# Designing a Minibinder Against Pyrinomonas Plastocyanin

How does a helical protein grip a surface made mostly of loops? This site on plastocyanin from Pyrinomonas mixes aromatic rings, acidic side chains and a glycine-rich stretch that offers little but backbone. A binder must cover the greasy parts while giving partners to any polar groups it buries.

Target sequence: MNFKLSLASLMLMVSMTAAAMPVQKAPRKKRRTLVANVAMTNFEFKPKELHVKAGTTVVWTDEEGTHQVTSDDGRSFSSPTLNPGQTFRHRFTKTGRYPYYCSFHGGKGGSGMSGVIIVER

Starting binder, 94 residues: MRFLAGLSPEEAERYYRRNAPRLARSVLDMLRNIPANRSAEQRRDEERLRRAAEALQRRAENPDDDGRKMRAGFQDLDQRLINFKARYPNAFDQ

This is the structural model for those sequences.
């Protein structure tokens, strides 16, 4: 039993040793991307204020209406026009405060349909 | 996607009744944040937009309101806001 499996199994075991070499990166695990969600519904961003860690990807999902996501600074992120069922994603790598608004139904400085992403360590 | 086009008349009416006060509130909040230094023409257009938003808000507070008037008021205010932003693209920049 053990020995008749062992010749082919030994070669497989050696092959598994070689295969184990490529798995050594696995301990770092492909670092699951942190994901946080913002719903766009009722002419609001929900939640209006979202706290995430640096490295988090924020996903805005349009649930009703026609909306858009634009950072107040005009350069950090800007989506295309979104319709129900569509999403916009942005990965936040630097800590800080990122206010944003819907270009149709909001404005800078927290007016109208607006929100903020707070990125923390 | 024309989400509203796929709704029954009753479902569409519920959507407009629920969202009319939200649109109106958003418009009024945006108008309160416009910087003071702007033309008289812009101020007149702001007043027209504000009156439309307040009218829709009052309509939304009336439970006996005609659903077609609610839909028409919603669509009118949304279009007025779009037109206003097109004429004054920097109005809502702090």
């Amino acid at each position: 039993m053990n020995f008749k499996l062992s010749l082919a199994s030994l070669m497989l075991m050696v092959s598994m040793t070689a295969a184990a070499m490529p798995v050594q990166k696995a301990p770092r695990k492909k670092r699951r991307t942190l994901v946080a969600n913002v719903a766009m519904t009722n002419f609001e961003f929900k939640p209006k204020e979202l706290h995430v860690k640096a490295g988090t990807t924020v996903v805005w999902t349009d649930e009703e209406g026609t909306h858009q996501v634009t950072s107040d600074d005009g350069r950090s992120f800007s989506s295309p026009t979104l319709n129900p069922g569509q999403t916009f994603r942005h990965r936040f790598t630097k800590t800080g405060r990122y206010p944003y608004y819907c270009s149709f139904h909001g404005g800078k400085g927290g007016s109208g349909m607006s929100g903020v992403i707070i990125v923390e360590r | 996607m024309r989400f509203l086009a796929g709704l029954s008349p009753e479902e569409a009416e519920r959507y407009y009744r629920r969202n009319a006060p939200r649109l109106a509130r958003s418009v009024l909040d945006m108008l309160r944040n416009i910087p003071a230094n702007r033309s008289a023409e812009q101020r007149r257009d702001e007043e027209r937009l504000r009156r439309a938003a307040e009218a829709l808000q009052r309509r939304a507070e009336n439970p006996d309101d005609d659903g077609r008037k609610m839909r028409a008021g919603f669509q009118d205010l949304d279009q007025r806001l779009i037109n206003f932003k097109a004429r004054y693209p920097n109005a809502f920049d702090q």

Every structure here, and every gain, loss or tie, comes from computation rather than experiment. Each candidate carries substitutions in the template, the best binder so far, and is compared with it.

## D78G/K85Y

What happens when helix 4 loses two charged side chains?

Result: The candidate is predicted to bind far more weakly. In the template, Asp78 hydrogen-bonds to the target's His105, while Lys85 bonds to the backbone of its Ser103 and Gly106. The candidate has no reliable docked arrangement, and neither substitution can be blamed separately.

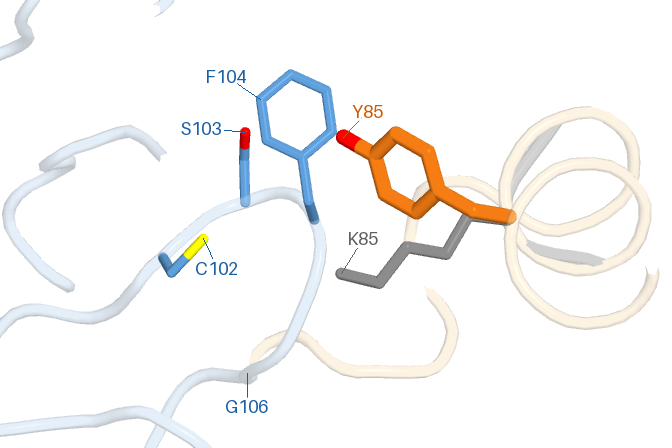
K85Y overlaid on the template pose near target Ser103, Phe104 and Gly106, with the old side chain gray, the new orange and target residues blue. Here and below, any dashes link polar atoms that lie close in one sampled model; the text follows the consensus of the predictions, so the two can differ.

## N19Y

How does helix 2 respond to a ring in place of a small amide?

Result: Computed binding is essentially unchanged, and the template stays. Asn19 lies against the target's Phe43 and hydrogen-bonds to its Glu64, whereas tyrosine bonds to its Asn42. The binder's Tyr15 picks up a bond to Glu64, perhaps offsetting losses that include the salt bridge from binder Arg18.

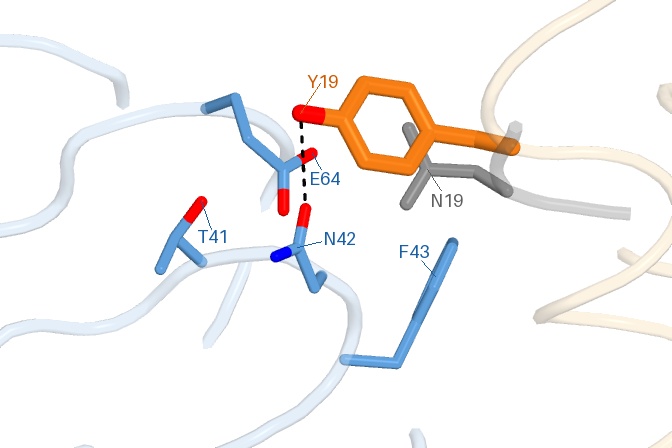
N19Y beside target Asn42, Phe43 and Glu64.

## R18H/M30E

What if helix 2 gives up an arginine and gains an acid?

Result: This pair underperforms in silico. Arg18 pairs with the target's Glu64 and bonds to its Asn42, but histidine only brushes Asn42. Met30 covers target His105 and Gly106, while glutamate grazes Phe104. The binder shifts, plausibly because both a salt bridge and nonpolar cover disappear.

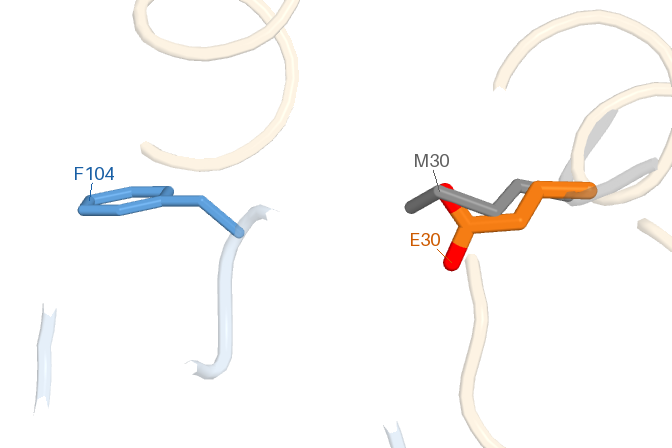
M30E near target Phe104, with the old binder overlaid on the new pose.

## Y15W/M30L

Does helix 2 prefer a larger ring and a branched chain?

Result: The candidate is predicted to bind worse. Trp15 adds the target's Phe43 to tyrosine's contact with Glu64. Leu30 leaves target His105 and lies along Gly106, Ser111 and Gly112. Hydrogen bonds from binder Asn19 and Ser26 are lost, which may outweigh the new packing.

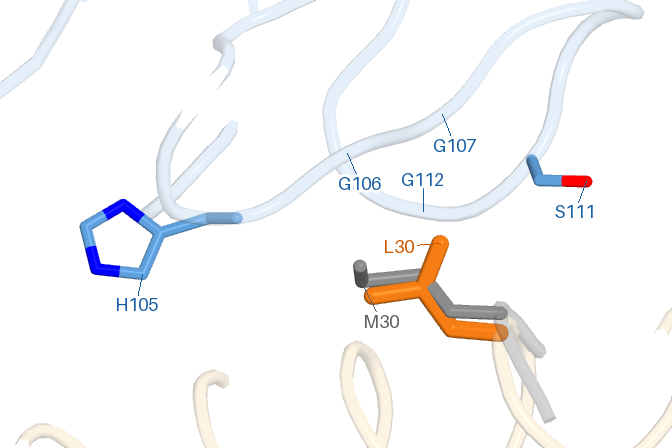
M30L among target His105, Gly106, Ser111 and Gly112.

## F92V

What does valine do in the binder's C-terminal loop?

Result: Computed binding goes down. Phe92 makes a backbone-to-backbone hydrogen bond with the target's Lys108; Val92 holds no lasting contact, and the binder moves. Valine has the same backbone groups, so the ring may help indirectly by shaping the loop.

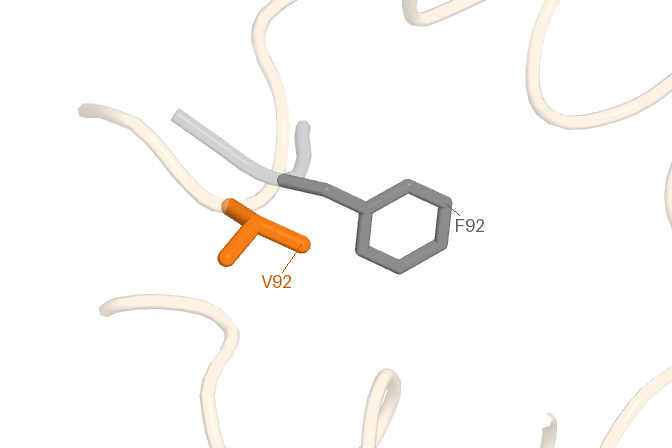
F92V, with the old binder overlaid on the new pose.

## R22K

Can exchanging one positive residue for another in helix 2 matter?

Result: Lysine is predicted to bind more tightly. Arg22 rests only on the target's Asn42. Lys22 also lies along Phe43 and Glu44, forming a salt bridge with the latter. That pairing probably outweighs the contacts lost by binder Gln94. R22K enters the template.

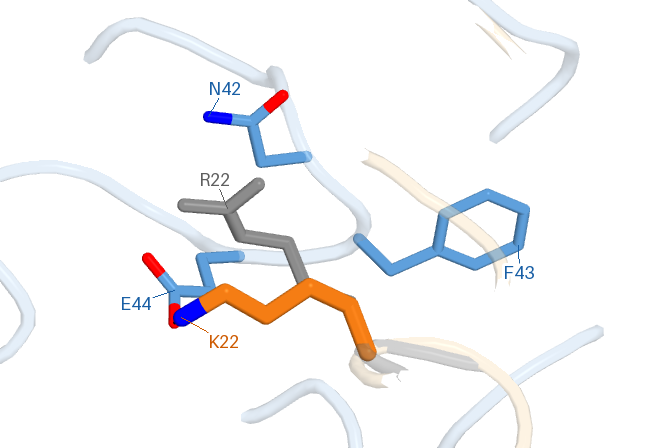
R22K beside target Asn42, Phe43 and Glu44, with the old binder overlaid on the new pose.

## M1Q/R2S

What comes of two neutral, polar residues at the N-terminus?

Result: The candidate outperforms the template in silico and replaces it. Neither original residue steadily touches the target, nor does Ser2, but Gln1 hydrogen-bonds to the target's Thr66. That bond may contribute, though the two substitutions are not tested apart.

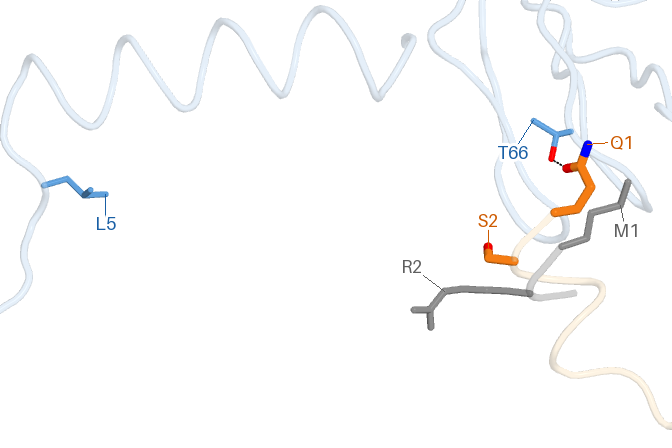
M1Q/R2S near target Leu5 and Thr66.

## F3I

Is one hydrophobic residue as good as another in helix 1?

Result: Isoleucine is predicted to bind much worse. Phe3 sits on the target's Gly65 and Pro84, while Ile3 only skims Glu63 and Pro84. Hydrogen bonds from binder Gln1, Ser26 and Asp29 also drop out. The local contacts alone do not explain so large a fall.

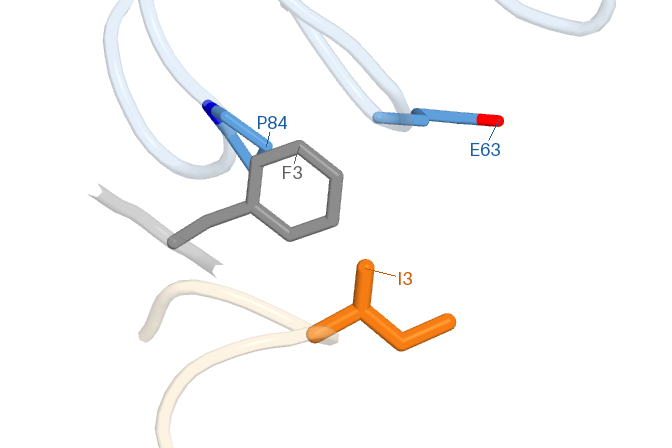
F3I near target Glu63 and Pro84, with the old binder overlaid on the new pose.

## F92K/D93K

How does the C-terminal loop fare with two lysines?

Result: Computed binding goes down sharply. Both original residues engage the target's Lys108, and the candidate finds no dependable pose. Repulsion from that lysine is a reasonable suspect, as is a change in loop shape.

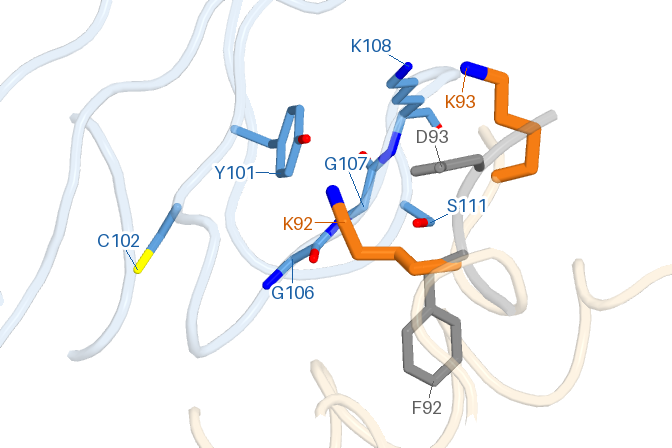
F92K/D93K overlaid on the template pose near target Tyr101, Lys108 and Ser111.

## N19T

Can threonine stand in for asparagine in helix 2?

Result: The candidate is predicted to bind more weakly. Thr19 only grazes the target's Asn42, Phe43 and Glu64, losing asparagine's bond to Glu64. Unlike tyrosine, it makes no replacement, suggesting that this position needs enough reach to find a polar partner.

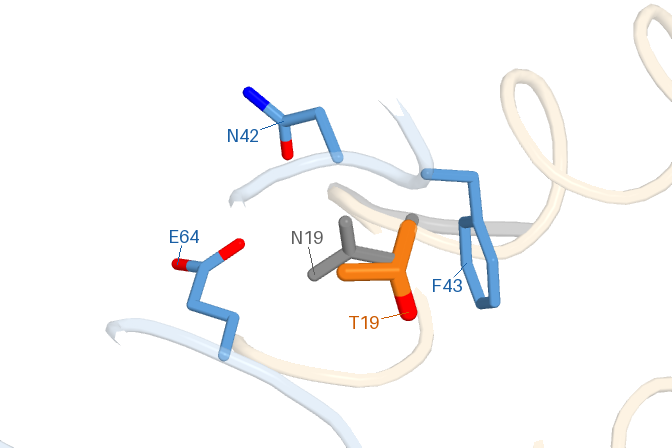
N19T near target Asn42, Phe43 and Glu64, with the old binder overlaid on the new pose.

## D78G/D93A

What follows from trimming aspartates in helix 4 and the C-terminal loop?

Result: The pair underperforms badly in silico. Gly78 cannot make aspartate's bond to the target's His105, and binder Leu81 leaves that ring too. Ala93 scarcely reaches target Lys108, where aspartate rested. Both candidates containing D78G fall far, implicating Asp78 without isolating it.

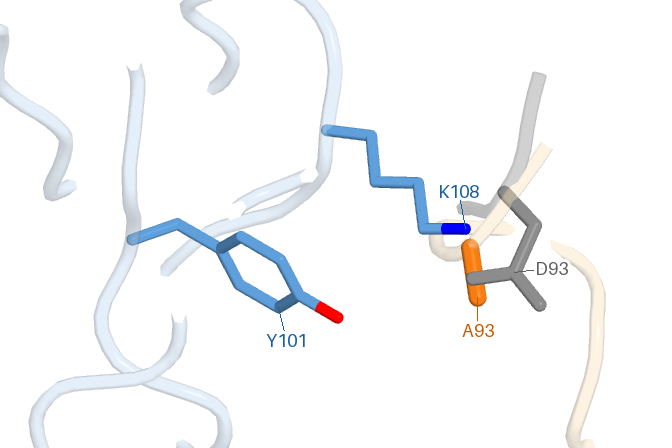
D93A near target Tyr101 and Lys108.

## G73A

Does an extra methyl group in helix 4 register?

Result: Computed binding holds level, so the substitution is not kept. Alanine usually favors helices, but neither residue steadily touches the target here. Binder Gln1 loses its bond to target Thr66 without evident cost, casting doubt on that bond's importance.

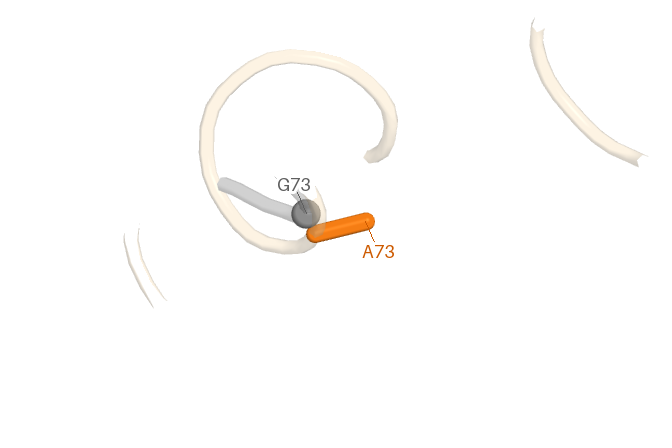
G73A in the binder.

## R18Q/F92P

What about glutamine in helix 2 with proline in the C-terminal loop?

Result: The candidate is predicted to bind far worse. Gln18 gives up arginine's salt bridge to the target's Glu64. Pro92, which has no backbone NH and restricts the chain, loses the bond to target Lys108. The binder shifts, perhaps because separate anchors loosen together.

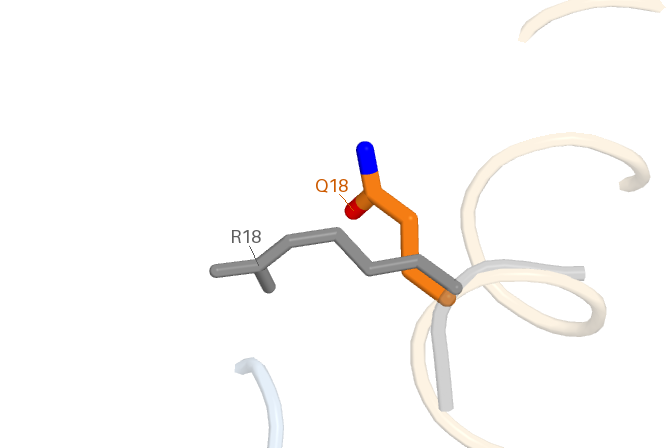
R18Q, with the old binder overlaid on the new pose.

## Y15H/R18H

How do two histidines serve on one face of helix 2?

Result: Computed binding goes down. Tyr15 rests on the target's Glu64, whereas His15 just brushes Gly65. His18 hydrogen-bonds to Glu64 but, being mostly neutral, is probably a poor replacement for arginine's salt bridge. Binder Lys22 also loses its pairing with target Glu44.

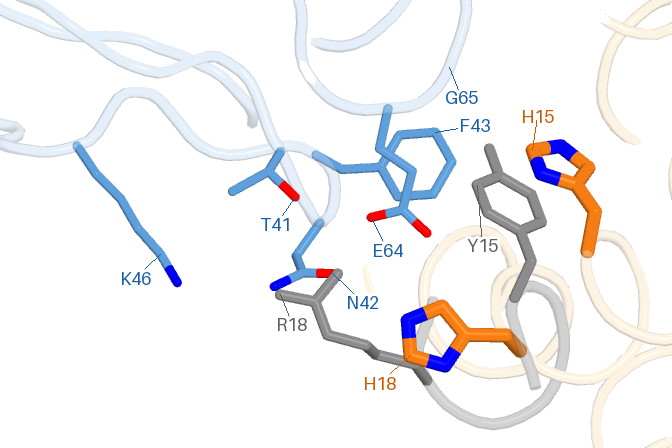
Y15H/R18H near target Asn42, Phe43, Glu64 and Gly65.

## D29R/F92V

What if a charge reversal in helix 2 accompanies valine at position 92?

Result: This combination is predicted to bind much more weakly. Asp29 bonds to the backbone of the target's Gly112; arginine bonds to Ser111 instead. Val92 again loses target Lys108, and the pose changes. The drop exceeds that of F92V alone, hinting that D29R adds harm, although the templates differ.

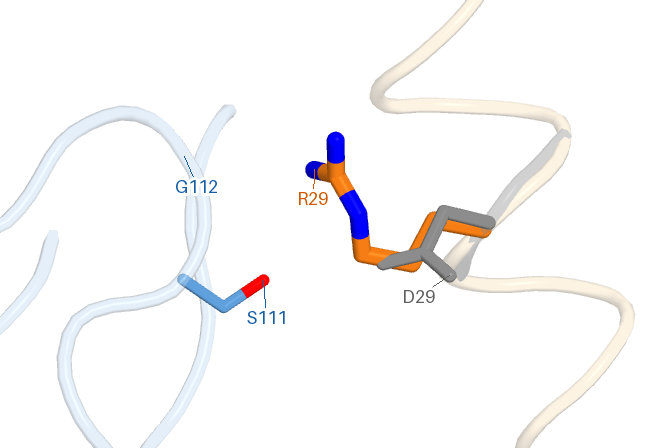
D29R near target Ser111 and Gly112, with the old binder overlaid on the new pose.

## S26M

What happens when a small hydroxyl in helix 2 gives way to a long, nonpolar chain?

Result: Computed binding goes up, and S26M joins the template. Ser26 hydrogen-bonds to the backbone of the target's His105 and Met113. Methionine gives up those bonds but nestles against target Phe43, His105, Gly112 and Met113. Filling this largely nonpolar patch appears to be worth more, even as binder Asp29 lets go of Gly112.

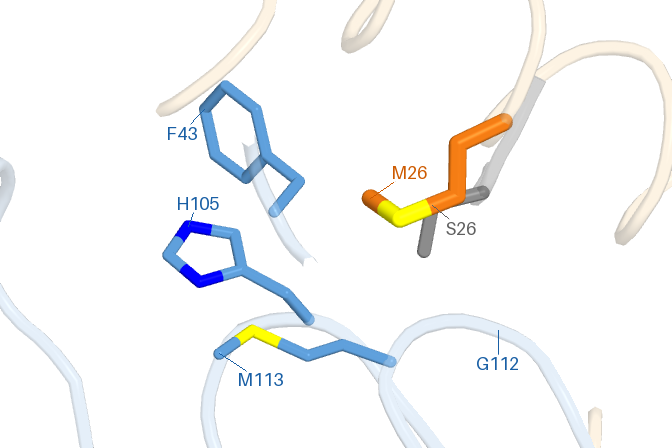
S26M among target Phe43, His105, Gly112 and Met113.

## F74L/D76S

How does helix 4 take to two smaller side chains?

Result: The candidate is predicted to bind better and becomes the template. Leu74 touches the target's Phe43 just as phenylalanine does, and position 76 has no steady contact before or after. The contacts leave this gain unexplained.

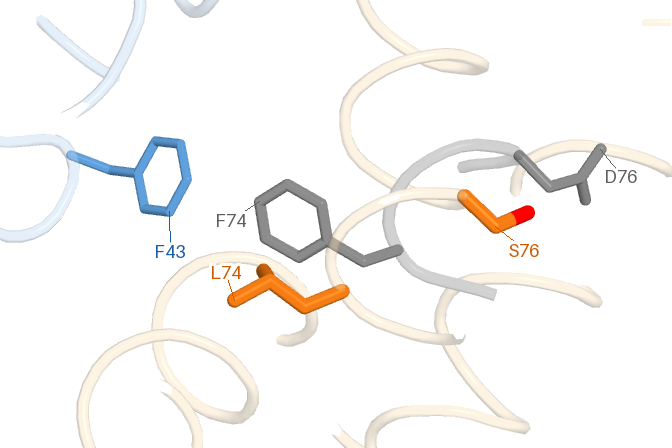
F74L/D76S with target Phe43.

## M26V/D93N

What do valine in helix 2 and an amide in the C-terminal loop bring?

Result: The candidate underperforms in silico. Val26 keeps the target's His105 and Gly112 but loses Phe43 and Met113. Asn93 still rests on target Lys108 without aspartate's bond to its backbone. Shorter reach or the lost charge could each contribute.

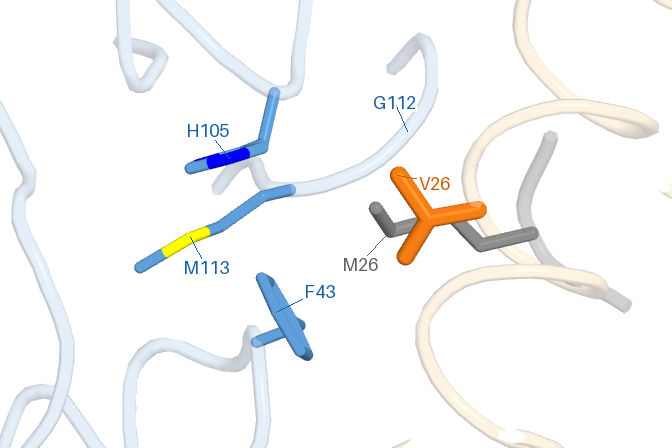
M26V among target Phe43, His105, Gly112 and Met113.

## F3K/M26L

How does lysine in helix 1 combine with leucine in helix 2?

Result: Computed binding stays about the same, and the template stands. Lys3 abandons phenylalanine's contacts, now with the target's Glu64 and Pro84. Leu26 loses target Phe43 but, unlike valine, retains Met113. Unless the substitutions offset each other, the ring at position 3 is dispensable here, so lost packing cannot simply explain F3I.

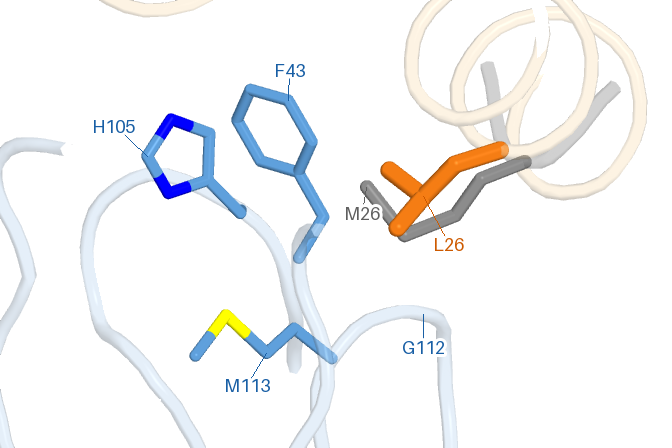
M26L among target Phe43, His105, Gly112 and Met113.

## What the target asks of a binder

The best design carries M1Q/R2S/R22K/S26M/F74L/D76S. It is predicted to bind far more tightly than the starting binder, with a confidently modelled interface.

Final sequence: QSFLAGLSPEEAERYYRRNAPKLARMVLDMLRNIPANRSAEQRRDEERLRRAAEALQRRAENPDDDGRKMRAGLQSLDQRLINFKARYPNAFDQ

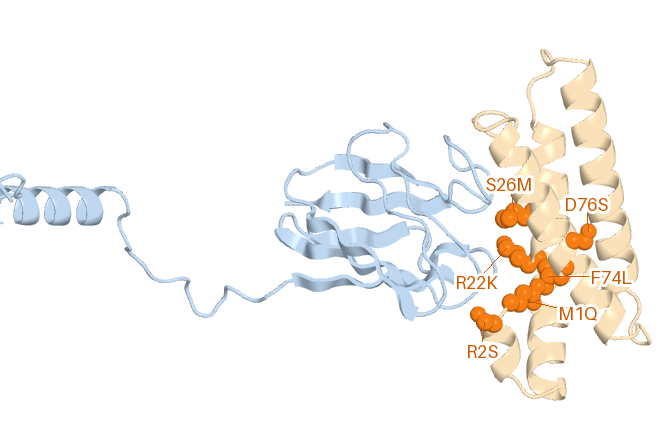
The final complex, with the target pale blue, the binder pale orange and substituted side chains as orange spheres.

The predictions favor a nonpolar center over the target's Phe43 and His105, supplied by binder Leu23, Met26, Met30, Leu74 and Leu81. Position 26 suits a long hydrophobic chain: methionine beats serine, and leucine seems tolerated.

Around that center, they favor positive residues facing the target's acids, with binder Arg18 at Glu64 and Lys22 at Glu44. Binder Tyr15 and Asn19 also meet Glu64. In helix 4, they favor keeping Asp78 for target His105 and Lys85 for the nearby backbone, though the evidence comes from paired substitutions. The binder's C-terminal loop does best with Phe92 and Asp93 beside target Ser111 and Lys108.

The models argue against isoleucine at position 3, threonine at 19 and valine at 92. Less certainly, they disfavor neutralizing Arg18, removing the Asp78 side chain, reversing the charge at position 29 and placing lysines opposite the target's Lys108.